Designing a minibinder against a bacterial DUF192 domain-containing protein

Target sequence: MIIENKTKGTTLTNKCRVANTFFSRLKGLLGSSSLESGHGLLLVNDKSVHTFFMQFAIDIIYIDSELNVIKLYPNMVPSRMSRYVSKTAYILEVPVGTIGHTQTMVGDQLIFIDENF

Starting binder, 94 residues: GLSPEEQLERLLESIKEFFEENPNASKEEIIDFVLKVVALANLVAPGNKKLFKRFKKKARKILKENGMTDEDIEKIFKEAKKNAKEFIKMMKKQ

Predicted starting complex, target first:
Amino acid sequence: MIIENKTKGTTLTNKCRVANTFFSRLKGLLGSSSLESGHGLLLVNDKSVHTFFMQFAIDIIYIDSELNVIKLYPNMVPSRMSRYVSKTAYILEVPVGTIGHTQTMVGDQLIFIDENF
Amino acid sequence: GLSPEEQLERLLESIKEFFEENPNASKEEIIDFVLKVVALANLVAPGNKKLFKRFKKKARKILKENGMTDEDIEKIFKEAKKNAKEFIKMMKKQ
């Protein structure tokens, strides 16, 4: 899956995996030593994220059902729980620095390009 | 890294913050968030019955103060324990 920032004309991730079950969302990036540039994890139908058991920091992007960015966590360190935001439809996890490099801001509109539903 | 006790304290704080920031949360939203938190708590302190019992006592107090019944709280705790066991089983298949 590819996720682009339509508002800024930048690419957030071109190798995004999807977590759409309770257990896959709870797992997240657990067991990974890093998240490579261009990679991402999209949590579907989730309103908070955790970094427990992780070994590295990540950037976190909250997205509503209309694909607008509603909250950002740059450089979220391990062993934390993010804030619950009820209008969240998706949470995107990307490498640290991605928010900055793509110029992503609250209010930007994203586009999801699913190559294999 | 954080000790299991420090991790459980952060998980408790996340429950307090949830109610502070979401005072009109529906029962479904409360269950959705708290189930995840308690499932993580089961995973953070495996085999430490005293530490986990203390976490549950503190979590129960917060949940009751915010309108949850004892019956709902026990259902959440049982389901979270079940989910933590299934999560461990799933991770062993990886």
């Amino acid at each position: 899956m590819i996720i682009e920032n339509k508002t800024k004309g930048t690419t957030l991730t071109n190798k995004c995996r999807v977590a759409n079950t309770f257990f896959s969302r709870l797992k997240g990036l657990l067991g990974s030593s890093s998240l490579e540039s261009g990679h991402g994890l999209l949590l579907v139908n989730d309103k908070s994220v955790h970094t427990f058991f992780m070994q590295f920091a990540i950037d976190i992007i909250y997205i509503d059902s209309e694909l607008n960015v509603i909250k950002l966590y740059p450089n979220m360190v391990p062993s934390r729980m993010s804030r619950y935001v009820s209008k969240t439809a998706y949470i995107l996890e990307v490498p640290v620095g991605t928010i900055g490099h793509t110029q992503t801001m609250v209010g930007d509109q994203l586009i999801f390009i699913d190559e294999n539903f | 890294g954080l000790s299991p006790e420090e991790q459980l304290e952060r998980l408790l704080e996340s429950i307090k913050e949830f109610f502070e920031e979401n005072p009109n949360a529906s029962k479904e939203e409360i269950i959705d968030f708290v189930l995840k938190v308690v499932a993580l708590a089961n995973l953070v302190a495996p085999g430490n019955k005293k530490l986990f019992k203390r976490f549950k006592k503190k979590a129960r107090k917060i949940l009751k103060e915010n309108g949850m019944t004892d019956e709902d709280i026990e259902k959440i705790f049982k389901e979270a324990k079940k989910n933590a066991k299934e999560f461990i089983k799933m991770m062993k298949k990886q």

All structures and outcomes described here were computed, and none has been confirmed by experiment.

1. The first variant combined E29D and L40Y, both in the binder's second helix. E29 had rested against target Y84, and L40 against target L26, H50 and M81. Computationally, this binder bound far less favorably than the starting design, which remained the current lead. D29 stayed on Y84 and added a hydrogen bond, while Y40 kept L26 and H50 but lost M81. A bulky, polar-tipped ring may fit that largely nonpolar site poorly, although the two substitutions were not separated.

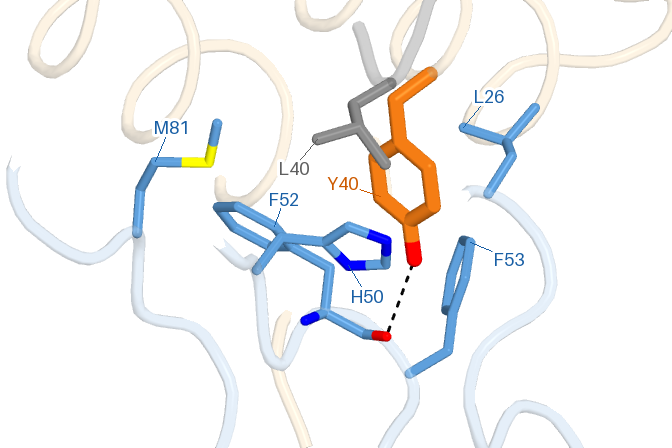
L40Y near target L26, H50, F52, F53 and M81, with the old side chain gray, the new one orange and target residues blue. In every panel, a dashed line is a polar contact in that particular model; the description keeps to bonds found in a majority of the models.

2. Next came Q7P in helix 1 and K36E in helix 2. Q7 had touched target F52. K36 had formed a salt bridge with target D46, hydrogen-bonded to the backbone and side chain of S48, and leaned on M81. Once both were made, the binder was predicted to grip more loosely than the current lead. P7 still touched F52, but E36 lost the lysine's contacts and put a negative charge beside D46. That loss was a likely cause, though proline may also have strained the helix.

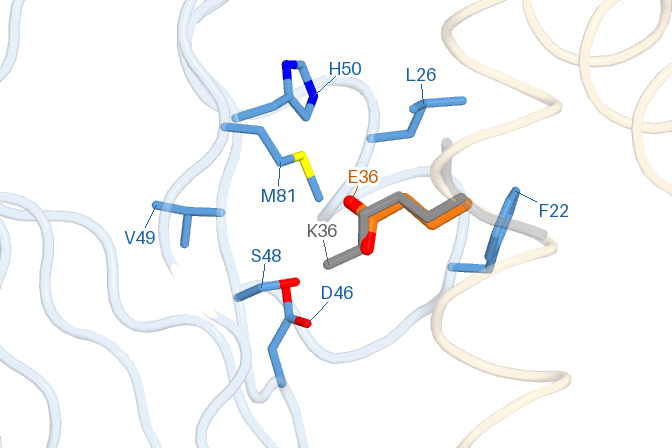
K36E with nearby target residues, including D46, S48 and M81.

3. E17D shortened a helix 1 side chain that lay against target R83 and formed a salt bridge with it. For this substitution, the model expected binding to hold, and the current lead stayed. D17 kept both interactions, suggesting that the flexible arginine could meet an acid of either length.

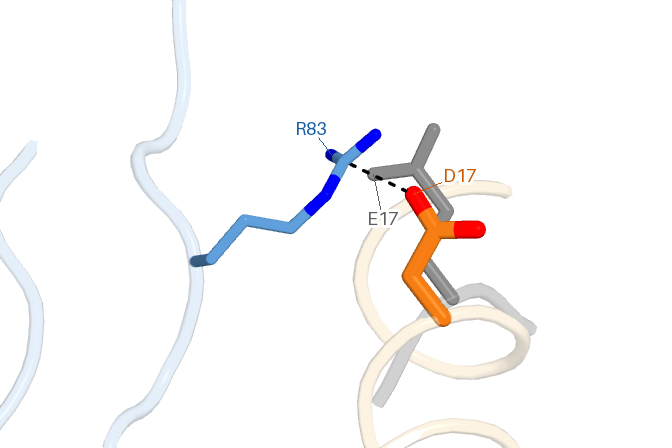
E17D beside target R83.

4. This variant paired E21H in helix 1 with Q94F at the binder's C-terminus. E21 had also been salt-bridged to target R83, and Q94 had hydrogen-bonded to target K27. The substitutions were neutral for predicted affinity and were not kept. H21 hydrogen-bonded to R83, F94 found no lasting partner, and binder E17 lost its own bridge to R83. These exposed polar contacts therefore seemed dispensable, perhaps because water competes well for them.

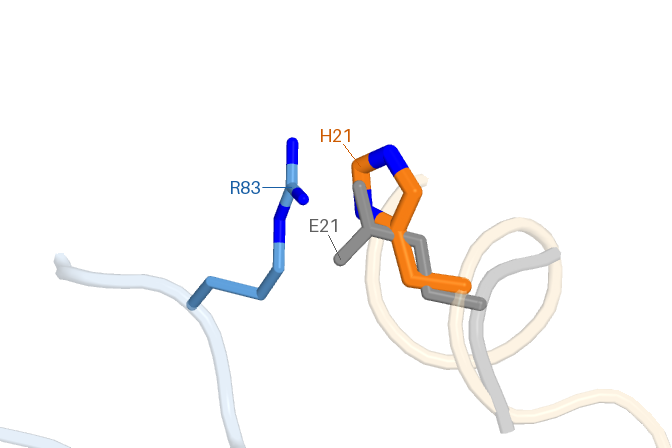
E21H beside target R83.

5. R10V replaced a helix 1 arginine that sat against target R80, bringing like charges close together. The variant was predicted to leave the binder better able to bind, and it became the current lead. V10 settled against target F52. The single substitution probably helped in two ways, relieving repulsion and supplying a nonpolar partner for an aromatic ring. The gain came even though binder L40 lost touch with target M81.

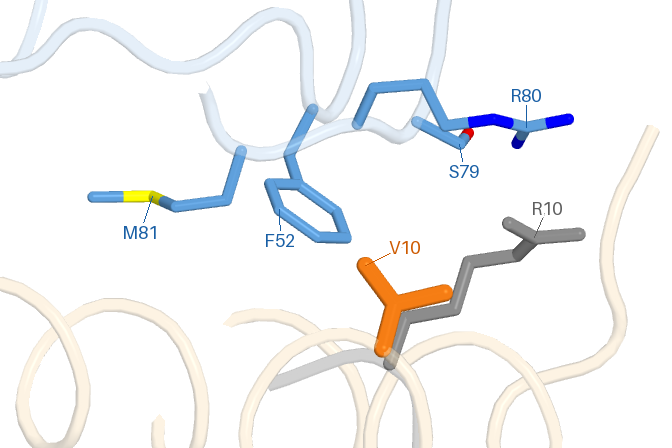
R10V among target F52, S79, R80 and M81.

6. E86K reversed the charge of a helix 4 residue that rested on target F23. It made predicted binding no different and was set aside. K86 rested on the same ring. Glutamate and lysine both have a hydrocarbon stretch before their charged tip, and that was probably the part the phenylalanine used.

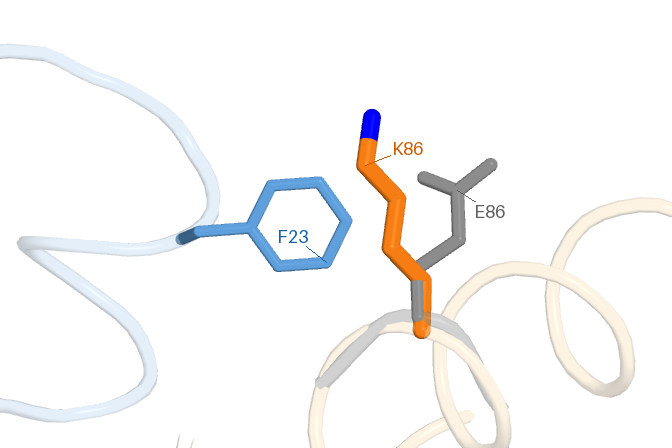
E86K beside target F23.

7. E17L and E21D changed the two helix 1 glutamates that lay against target R83 and formed salt bridges with it. Computationally, the binder carrying both bound more favorably than the current lead and took its place. L17 gave up the bridge but stayed against R83, while D21 kept both kinds of contact. Leucine may have cushioned the arginine's hydrocarbon stem while aspartate held its tip, but neither substitution could be credited alone.

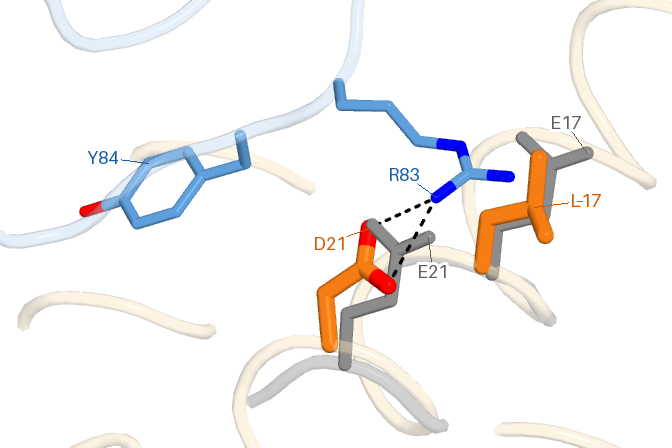
E21D and E17L near target R83 and Y84.

8. Three substitutions followed: L17D, E28Q and N83D. L17 had touched target R83, E28 in helix 2 had no consistent partner, and binder N83 in helix 4 had rested on target F22 and F23. Once these were made, the binder was expected to grip about as tightly as the current lead, which was retained. D17 restored a salt bridge to R83, Q28 stayed clear of the target, and D83 kept both rings. Binder E29 also gained a hydrogen bond to target Y84. Extra polar contacts thus brought no evident net benefit.

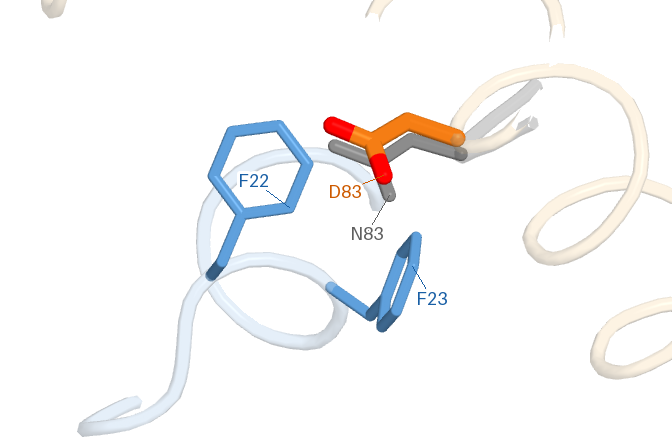
Binder N83D beside target F22 and F23.

9. F18P in helix 1 was combined with D32W in helix 2. F18 had lain against target Y84, which D32 only grazed. For this pair, the model expected binding to fall sharply, and both were dropped. P18 still touched Y84 and W32 reached target F22, but binder N22 exchanged its hydrogen bond to the Y84 backbone for one to target S86, and D21 packed less closely on R83. Proline may have distorted the helix while removing an aromatic partner for Y84, though the bulky tryptophan could share the blame.

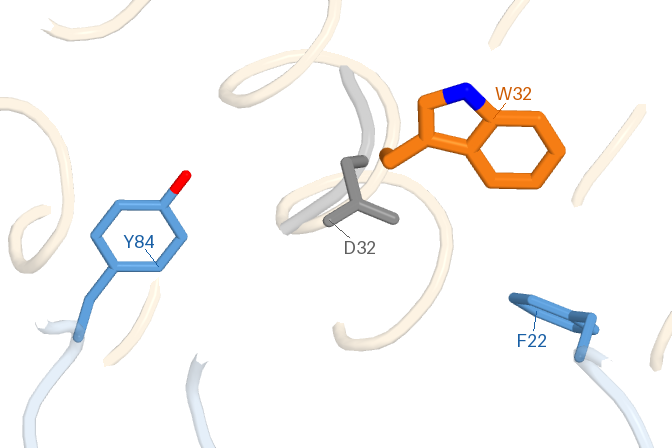
D32W with target F22 and Y84.

10. K36D, on its own, replaced the lysine that engaged target D46, S48 and M81. The substitution reduced predicted affinity and was rejected. D36 formed a salt bridge with target R25 instead, and binder N83 lost contact with target F23. The new bridge evidently did not compensate. As with K36E, the likely explanation was that an acid could neither pair with D46 nor donate the lysine's hydrogen bonds to S48.

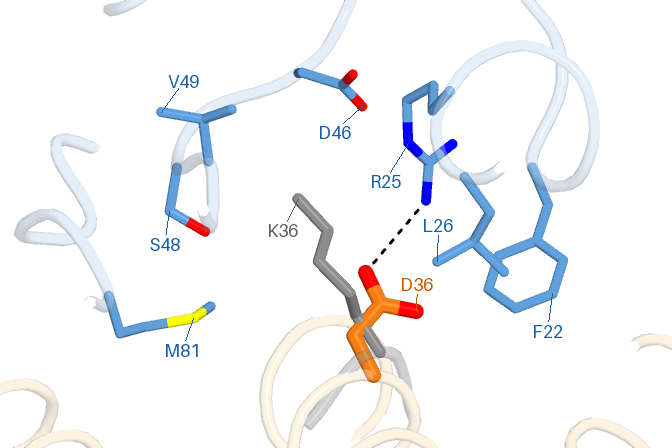
K36D with nearby target residues, including R25, D46 and S48.

11. L17D and E28Q returned, now with A39V in helix 2. L17 had touched target R83, E28 had no regular contact, and A39 had just brushed target F22. The variant was predicted to leave the binder better able to bind, and all three substitutions entered the current lead. D17 bridged to R83, Q28 remained free, and V39 lightly touched F22 and L26. Binder N22 came to rest on target Y84, and E29 hydrogen-bonded to target Y84 and S86. Comparison with variant 8 pointed toward A39V, although that variant also carried N83D. Valine may have subtly improved the fit, but its slight contacts did not clearly explain the gain.

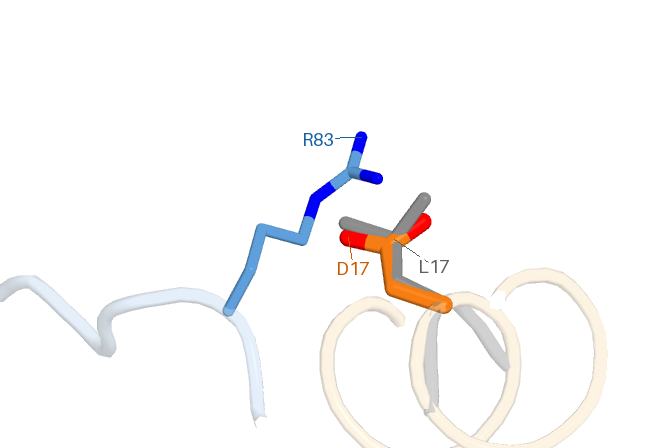
L17D beside target R83.

12. This variant carried N22Y, L40S and E86W. N22, in the loop after helix 1, had touched target Y84 and hydrogen-bonded to its backbone. L40 was by now nestled among target L26, H50, F52 and M81, and E86 lay on target F23. Together the substitutions made predicted binding much weaker, so the current lead stood. Y22 touched target Y84 and S86, bonding to the latter's backbone, and W86 covered F22 and F23, but S40 merely skimmed H50. Binder E29 also lost Y84, and F33 lost S48. Emptying the leucine's site plausibly cost more than the added rings returned.

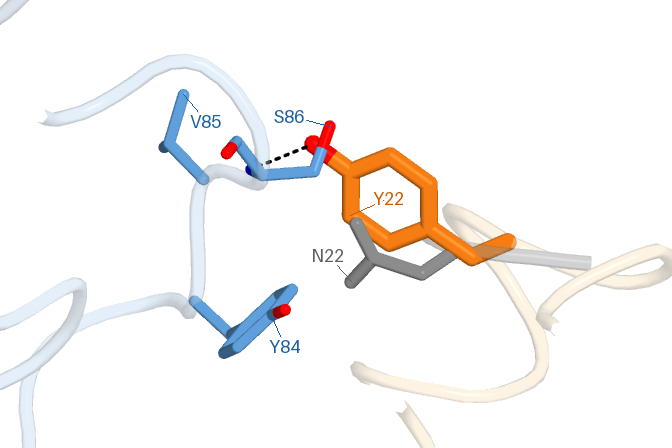
Binder N22Y near target Y84, V85 and S86.

13. L2Y, near the binder's N-terminus, was joined by N22V and K36S. L2 had touched target S79, N22 had held the Y84 backbone, and K36 had engaged D46, S48 and M81. Computationally, this binder bound less favorably than the current lead and was discarded. Y2 kept S79 and gained a hydrogen bond to target R80. V22 stayed on Y84 without its hydrogen bond, S36 only brushed target F22, and binder E29 and F33 again lost Y84 and S48, respectively. Serine was probably too short to stand in for lysine, though the change at position 22 may also have contributed.

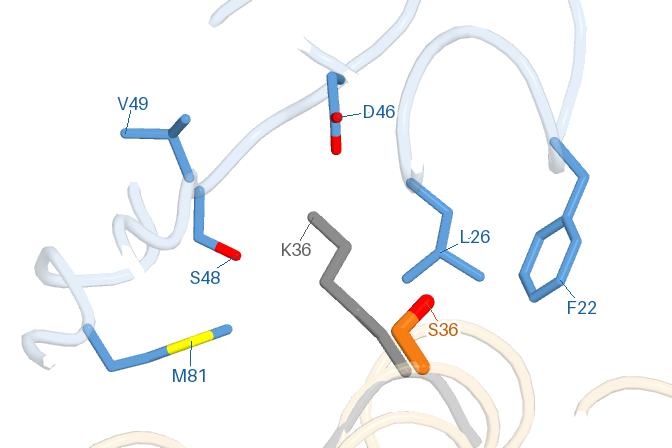
K36S with nearby target residues, including F22, D46 and S48.

14. K36S and L40S shortened two side chains one turn apart on helix 2. K36 had reached target D46, S48 and M81, and L40 had reached L26, H50, F52 and M81. Once both were made, the binder was predicted to grip far more loosely than the current lead, which stayed. S36 had no stable contact, and S40 only grazed L26 and H50. Binder L43 picked up L26, but E29 and F33 lost packing on Y84 and S48. The pair seemed to remove a polar anchor and a nonpolar one together.

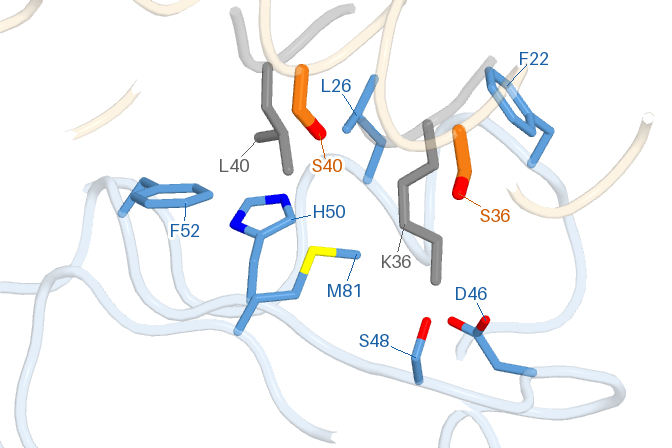
L40S and K36S among target residues including L26, D46, S48, H50 and M81.

15. S14G in helix 1 came with K36R in helix 2 and M91I in helix 4. S14 had touched target M81, K36 had engaged D46, S48 and M81, and M91 had lain on target K27 and L30. For this combination, the model expected binding to fall, and it was not adopted. G14 hardly reached M81, and I91 kept only L30. R36 preserved the D46 bridge and the bond to the S48 backbone, but lost the S48 side chain and M81. Positive charge alone may not have been enough, though glycine's flexibility or the shorter isoleucine could also explain the drop.

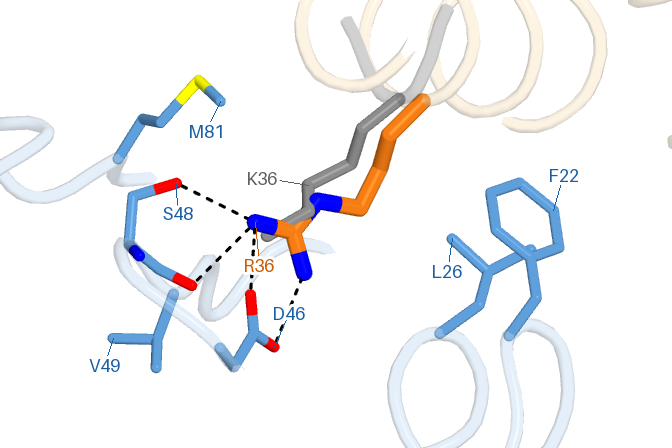
K36R with nearby target residues, including D46, S48 and M81.

16. N83D was tried alone, changing the binder asparagine that rested on target F22 and F23. The substitution was neutral with respect to predicted affinity and was left out. D83, nearly identical in shape, touched the same rings, suggesting that charge mattered little there. This also made A39V the likelier reason that variant 11 outdid variant 8.

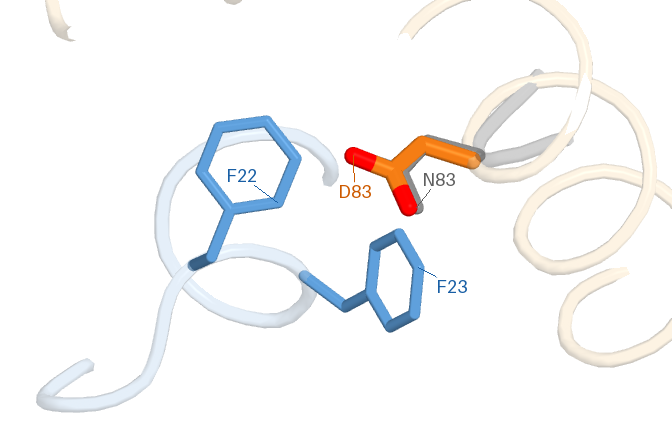
Binder N83D next to target F22 and F23.

The best design overall was variant 11, which differed from the start by R10V, E17D, E21D, E28Q and A39V. It was predicted to bind far better than the starting binder, with a confidently modelled interface.

Final sequence: GLSPEEQLEVLLESIKDFFEDNPNASKQEIIDFVLKVVVLANLVAPGNKKLFKRFKKKARKILKENGMTDEDIEKIFKEAKKNAKEFIKMMKKQ

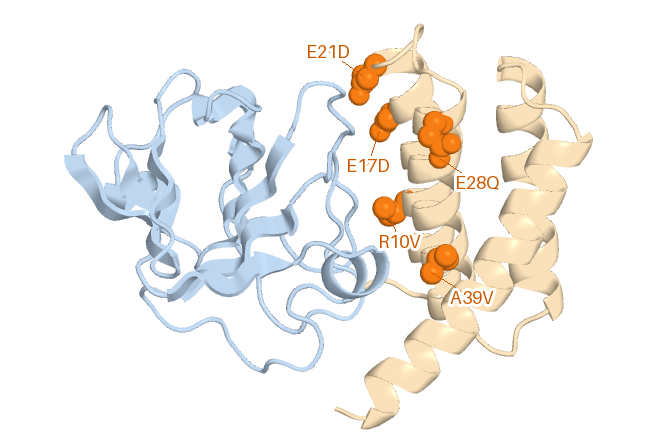
The final complex, with the target pale blue, the binder pale orange and the side chains that differ from the start as orange spheres.

For this target, the predictions favor a second helix with lysine at binder position 36, serving target D46 and S48, and a medium-sized nonpolar side chain, leucine, at 40, among target L26, H50, F52 and M81. Every variant that altered either position fared worse, although only K36D was tested alone. They also favor a small nonpolar residue at binder position 10, beside target F52 and R80, and probably valine at 39.

Around that core, the favored design placed binder F18, N22, E29 and F33 against target Y84, and L11, L43 and V44 against target F52 and F53. Binder F87, M90 and M91 covered the patch formed by target F23, L26, K27 and L30. Most of these were never varied, and none alone. Aspartates at binder positions 17 and 21 suited target R83, though leucine also served at 17, and positions 83, 86 and 94 tolerated the changes tried in otherwise neutral variants.

The predictions argue against like charges facing target D46 or R80, against serine or tyrosine at binder position 40 and, less certainly, against proline or glycine in helix 1. New contacts at the edges did not make up for losses at the center.